# Side-chain changes in a minibinder for an AbrB family regulator

The target is an AbrB family transcriptional regulator from Eubacteriales, or possibly one domain of it.

Target sequence: MELHGGETIIFNLGDKKVKWRLSKIDTKLVKIFDENGAYKQMPYDNFMELLEKGHAEVLKNDGEDYID

Starting minibinder, 91 residues: SLNMKKLKNYEEAKAFAEKFAEEHAEDIRDPNGELQASFTSEDGNYVMDILILLYPEKDGSYEVWIFININYKDGRQEPLPVYSFDYRLKN

Structure prediction before any mutation:
């Protein structure tokens, strides 16, 4: 999946799931707004590690969450 | 107060961020799993953004991720290497 900005990213923080909005992403830096509009940044490689570990996940925009 | 502290380079910013996470460990643990702070250098030439995320471990400790980004006045941004480490918060 390619990320271009505008996606909703869920971060799994303990028992909480927070929805942050991806603003911009390139091969160096990920820029995100939290639910309150506060700006956050993290390195691209470490964001991808969070995704791979399941610490973060990308929400699908069409509202269907089924897989085979 | 951070306004009284000079952060002259990113090695000092990194050391400060690690100490900041240790000093605020109870705040990080208690509700959100997330802590964010921004610090402006005394000369105003850069802003250091710190983001800390906690991921609980089975033994009650936390895997701690510290993200540090330096935003220079001229618009350059330098993400620093991320540290992750097991940090055992007091139960």
């Amino acid at each position: 999946m390619e990320l271009h900005g505008g996606e909703t990213i869920i971060f799994n923080l303990g028992d909480k799931k927070v929805k942050w909005r991806l603003s911009k992403i390139d091969t160096k830096l990920v820029k995100i707004f939290d639910e309150n509009g506060a700006y956050k940044q993290m390195p691209y490689d470490n964001f991808m590690e969070l995704l791979e570990k399941g610490h973060a996940e990308v929400l699908k925009n069409d509202g269907e969450d089924y897989i085979d | 107060s951070l306004n009284m502290k000079k952060l002259k380079n990113y090695e000092e910013a990194k050391a400060f961020a690690e100490k900041f996470a240790e000093e605020h460990a109870e705040d990080i643990r208690d509700p959100n799993g997330e802590l964010q702070a921004s610090f402006t250098s005394e000369d105003g030439n850069y802003v250091m953004d710190i983001l800390i995320l906690l991921y609980p471990e089975k033994d009650g400790s936390y895997e701690v991720w510290i993200f540090i980004n330096i935003n220079y006045k001229d618009g350059r941004q330098e993400p620093l290497p991320v540290y992750s480490f097991d940090y055992r918060l007091k139960n």

The modelled site on the target spans strands (including F11, L13, K16, W20 and Y39 to P43), helical residues (N46, E49, L50 and K53) and loops (including G14, D15 and H55). All structures and binding outcomes here are computed predictions, with no measurements behind them.

Each candidate changes the baseline, the best design so far.

## 1. W65F

Q: What is the expected effect of W65F on binding?

A: It is expected to diminish binding, so the baseline stays. The change shrinks an aromatic side chain in binder strand 3. Neither design docks reliably, so contacts cannot explain the loss.

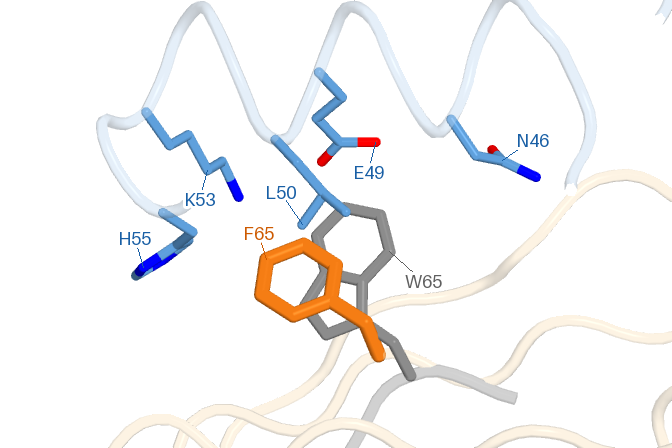
W65F, with the old side chain gray, the new one orange, and target N46, E49, L50, K53 and H55 blue. In every panel, a dashed line is a polar contact in that particular model; a bond that most other predictions lack is treated as absent in the text.

## 2. Y55Q

Q: Would Y55Q hurt the binder's modelled grip?

A: Yes, it is predicted to weaken binding and is dropped. A flexible amide replaces an aromatic ring in binder strand 2, but with both poses uncertain, no lost contact can be identified.

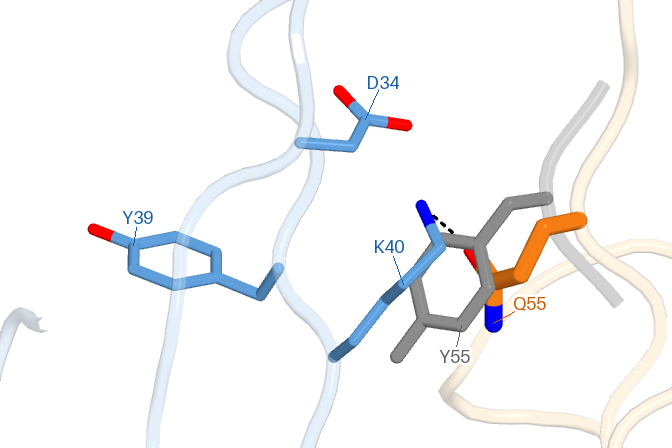
Y55Q near target D34, Y39 and K40, with the old binder laid onto the new pose.

## 3. F67V

Q: Is predicted binding preserved, improved or reduced following F67V?

A: Reduced, so F67 stays in binder strand 3. Valine offers less nonpolar surface, which may matter, although neither design has a dependable pose to check this against.

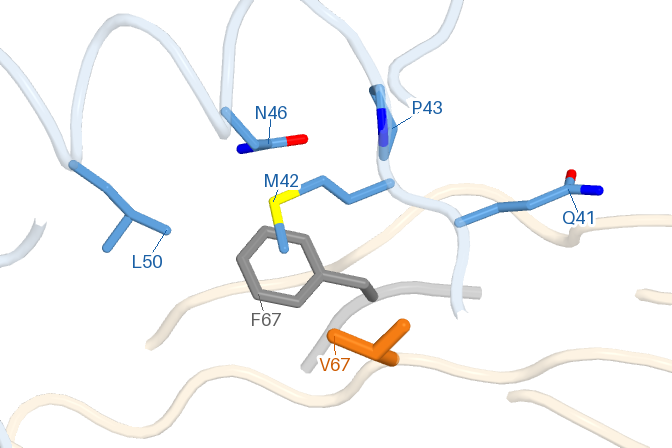
F67V near target Q41, M42, P43, N46 and L50.

## 4. V82H

Q: Should I prioritize V82H when choosing binders to make?

A: There is no particular reason to: predicted binding is about the same, and the baseline stays. This binder loop gains a more polar side chain, and docking remains unresolved.

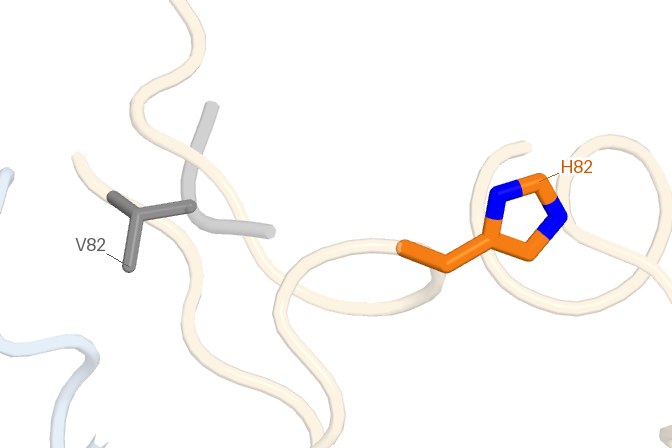
V82H, with the old binder laid onto the new pose and no target residue close enough to draw.

## 5. N69Q

Q: How is N69Q expected to affect binding?

A: It is expected to have little effect and is not kept. Glutamine extends the amide in binder strand 3 by one carbon, without settling the binder's placement.

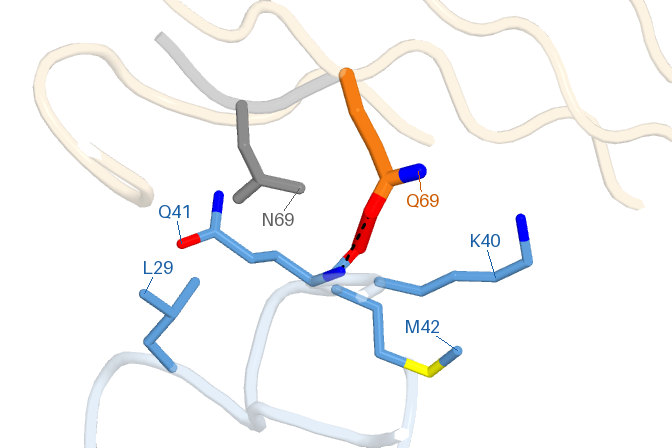
N69Q near target L29, K40, Q41 and M42.

## 6. P31G

Q: Would P31G loosen the predicted hold on the target?

A: No, it improves predicted binding and becomes the baseline. The previously unplaced binder now has a credible pose, with loop residue G31 grazing target L13 and K16.

Such light contact hardly explains the gain. Proline restricts the backbone and lacks an amide hydrogen, so glycine plausibly frees the loop to fit against the target.

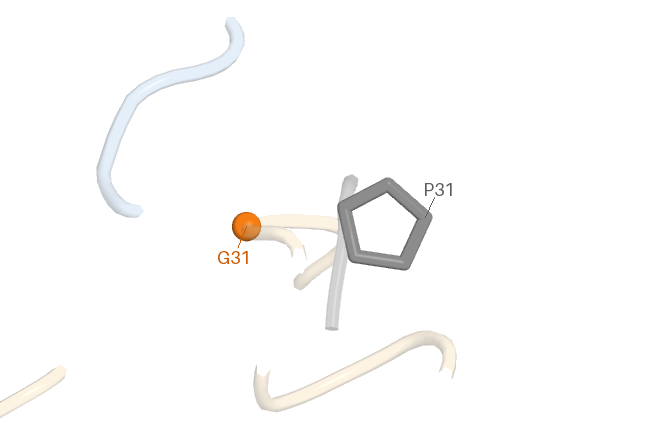
P31G, with the old binder laid onto the new pose and no target residue close enough to draw.

## 7. W65F

Q: With G31 in place, does W65F preserve, improve or reduce computed binding?

A: It sharply reduces computed binding and is dropped. Binder W65 rests against E49 and L50 of the target helix, whereas the F65 candidate has no reliable placement. This baseline may depend on the larger ring to stay seated.

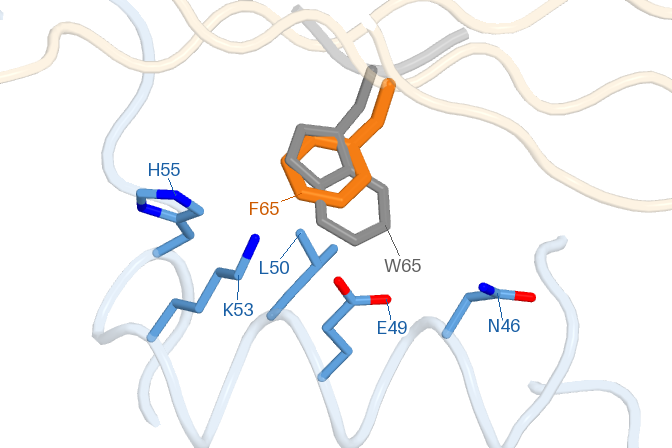
W65F near target N46, E49, L50, K53 and H55.

## 8. Y55N

Q: Does Y55N deserve priority?

A: No, predicted binding falls steeply, and the baseline stays. Binder Y55 lies against target N12, L13, L50 and H55 and hydrogen bonds to the H55 backbone. With asparagine, docking becomes uncertain. A short polar amide probably cannot replace the ring's broad packing surface, consistent with the Y55Q result.

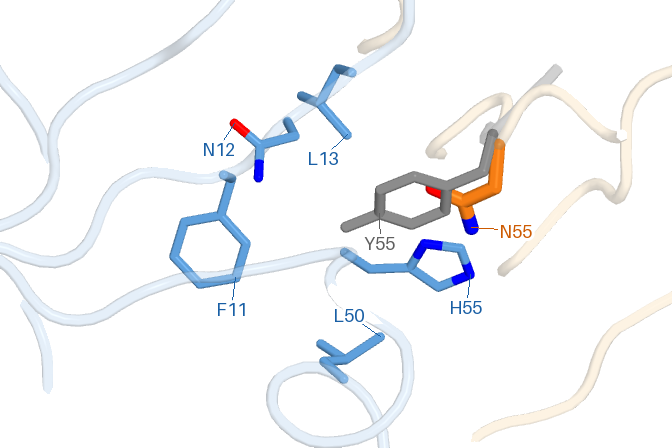
Y55N laid onto the earlier design's pose, near target F11, N12, L13, L50 and H55.

## 9. Y55F

Q: What should I expect from Y55F?

A: It is expected to enhance binding and joins the baseline. Removing the hydroxyl gives up the hydrogen bond to target H55. The ring still meets target L13, L50 and H55 and trades N12 for F11, suggesting that this largely nonpolar patch values the ring over the hydroxyl.

Shifts elsewhere may contribute. Binder E34 gains a salt bridge to target K40, Q36 a hydrogen bond to the target Y39 backbone, and L54 a backbone hydrogen bond with target G14. Meanwhile, binder L51, L53 and N69 lose interactions with target W20, F11 and Q41, respectively.

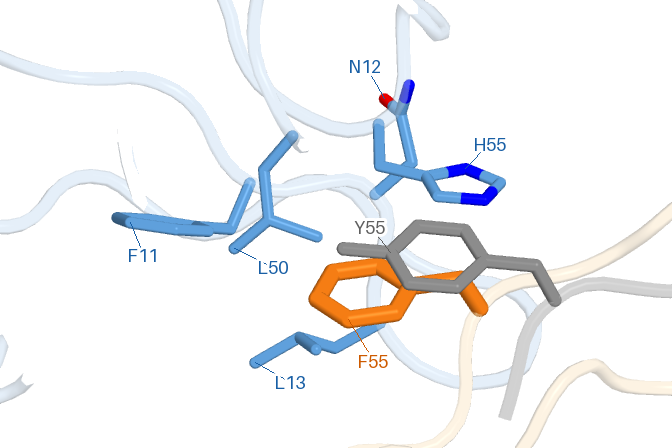
Y55F near target F11, N12, L13, L50 and H55.

## 10. W65F

Q: Would W65F hurt the modelled grip of the P31G/Y55F baseline?

A: No, it improves predicted binding and is carried forward. The smaller ring keeps tryptophan's contacts with target E49 and L50 but leaves N46. Binder G31 gains a backbone hydrogen bond with target D15, and F55 reaches target N12. Against that, binder Q36 loses target Y39 and K40, and E63 approaches the like-charged target E49.

The same change loses in candidates 1 and 7, and only Y55F separates this candidate from the latter. Both rings touch target L50, so the preferred size at binder position 65 plausibly depends on how position 55 sits.

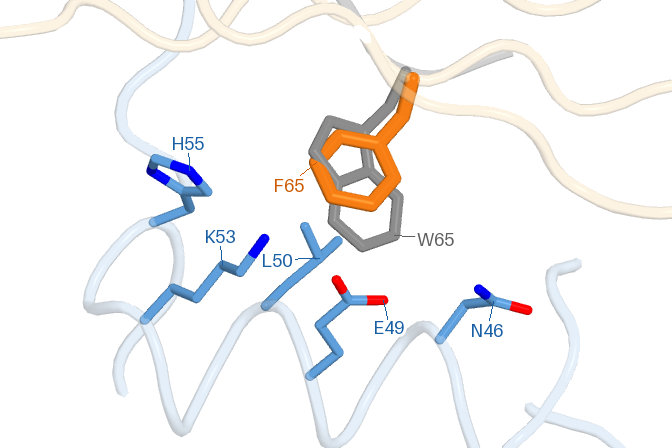
W65F beside target N46, E49, L50, K53 and H55.

## 11. L53A

Q: Is modelled binding preserved, improved or reduced following L53A?

A: Reduced, so leucine stays. From binder strand 2, L53 reaches target L13 and W20, while alanine reaches only L13. The lost hydrophobic contact with W20 likely outweighs a new one between binder E34 and target L13.

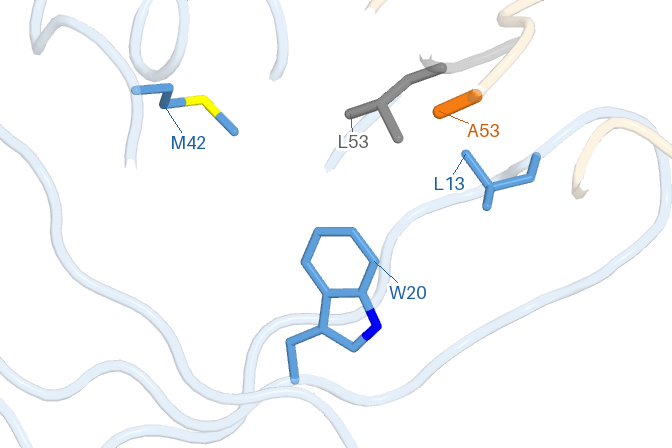
L53A near target L13, W20 and M42.

## 12. G33L

Q: Should G33L go on my shortlist?

A: No, predicted binding falls, and glycine stays. Binder loop residue G33 only brushes target L13 and G14. Leucine settles against L13, but the backbone hydrogen bond between binder G31 and target D15 disappears. Added bulk or reduced flexibility may disturb the loop's fit.

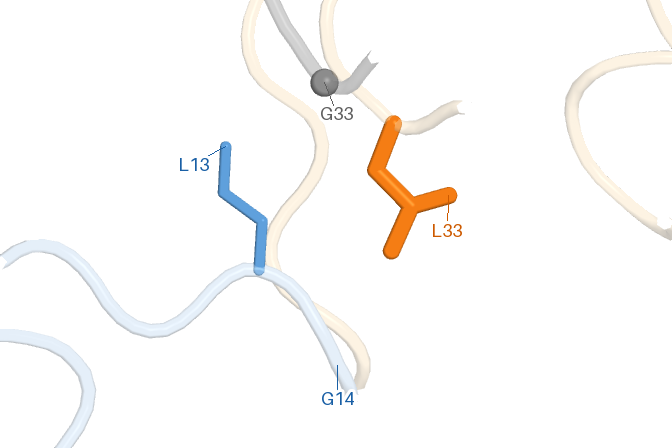
G33L near target L13 and G14.

## 13. V82I

Q: What is the expected effect of V82I?

A: It is expected to diminish binding and is dropped. Binder V82 contacts target P43 and N46, whereas isoleucine keeps only P43. The extra carbon may fit this spot awkwardly.

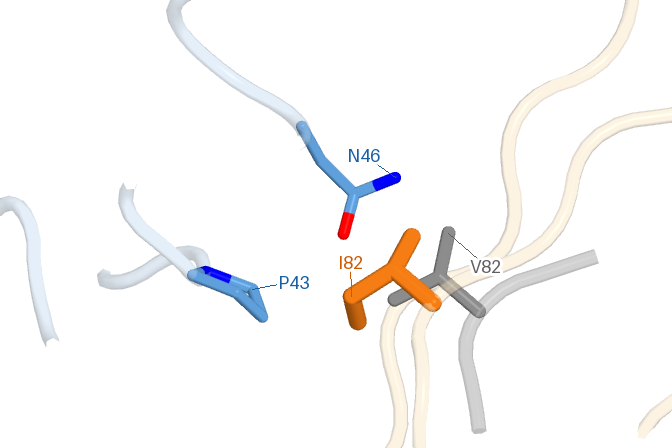
V82I near target P43 and N46.

## 14. A15P

Q: Would A15P hurt the computed grip?

A: Yes, it is predicted to weaken binding greatly, so alanine stays. Neither residue touches the target consistently from binder helix 2. Proline disrupts helical hydrogen bonding, so the damage probably travels through the fold.

Binder G31 loses its hydrogen bond to target D15. New hydrogen bonds from binder Q36 to target Y39 and K40, and contact between binder Y62 and target G14, apparently do not compensate.

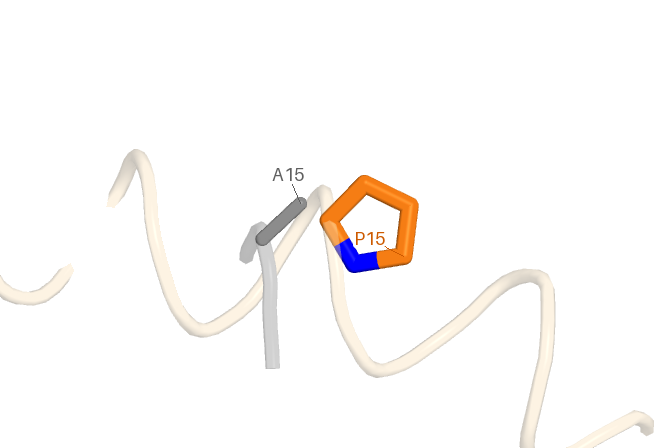
A15P, with the old binder laid onto the new pose and no target residue close enough to draw.

## 15. E63L

Q: Does E63L preserve, improve or reduce predicted binding?

A: It improves predicted binding and enters the baseline. In binder strand 3, E63 lies against target K53, forms a salt bridge with it and hydrogen bonds to target H55, but also sits near the negative target E49. Leucine only skims these residues and target L50.

Relief from charge repulsion, and perhaps from the cost of partly burying a carboxylate, seems worth more than the lost polar bonds.

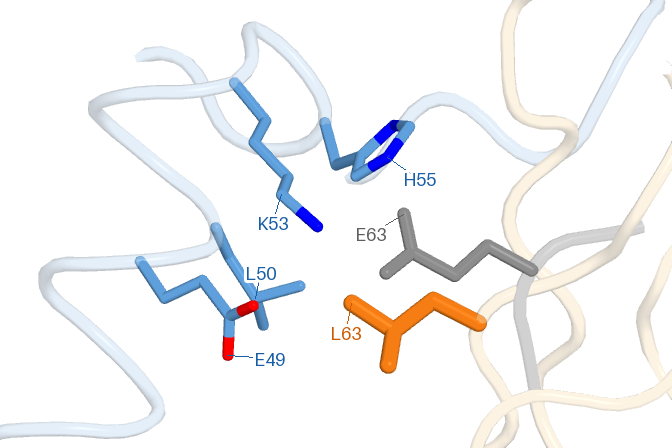
E63L near target E49, L50, K53 and H55.

## 16. V82I

Q: With L63 in place, should I prioritize V82I?

A: No, predicted binding drops sharply, and the baseline stays. Binder V82 now rests on target M42. Isoleucine keeps that contact and adds target P43, while binder E34 stops packing against target K16. An awkward fit could again shift the binder, but the contacts do not explain so large a loss.

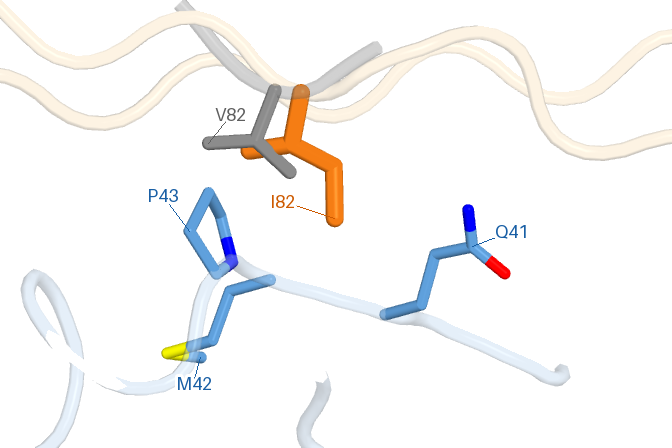
V82I near target Q41, M42 and P43.

## What this target wants from a binder

The best design is P31G/Y55F/E63L/W65F, with a confidently modelled interface and far better predicted binding than the start.

Final sequence: SLNMKKLKNYEEAKAFAEKFAEEHAEDIRDGNGELQASFTSEDGNYVMDILILLFPEKDGSYLVFIFININYKDGRQEPLPVYSFDYRLKN

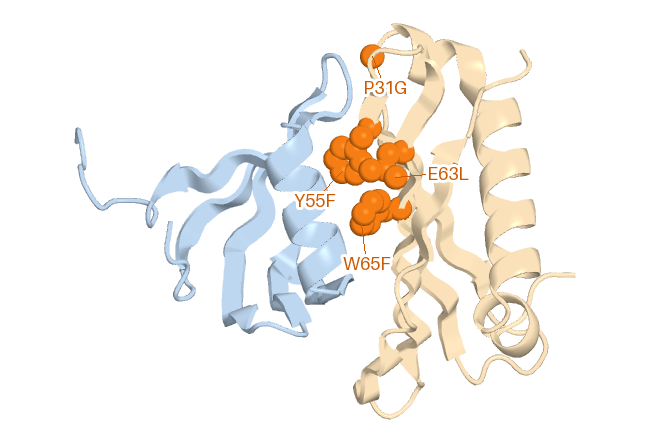
The final complex, with the target pale blue, the binder pale orange, and side chains that differ from the start as orange spheres.

The predictions favor a hydrophobic strand face on the binder. F55 covers target F11, L13, L50 and H55, while L53 reaches target L13 and W20. F65 meets target N46 and L50 and is favored only once F55 is present. Binder L51 and F67 both contact target W20 and K40, with F67 also reaching M42.

They also favor glycine at binder positions 31 and 33, whose backbones hydrogen bond to target L13, D15 and K16, along with uncharged leucine at 63 and valine over isoleucine at 82. Polar contacts complete the interface: binder E34 and E57 form salt bridges with target K16 and K53, respectively, and N69 hydrogen bonds to the target Y39 backbone.

The predictions argue against amides at binder position 55, smaller side chains at 53 or 67, bulk at 33, proline at 15 or 31, and negative charge beside target E49.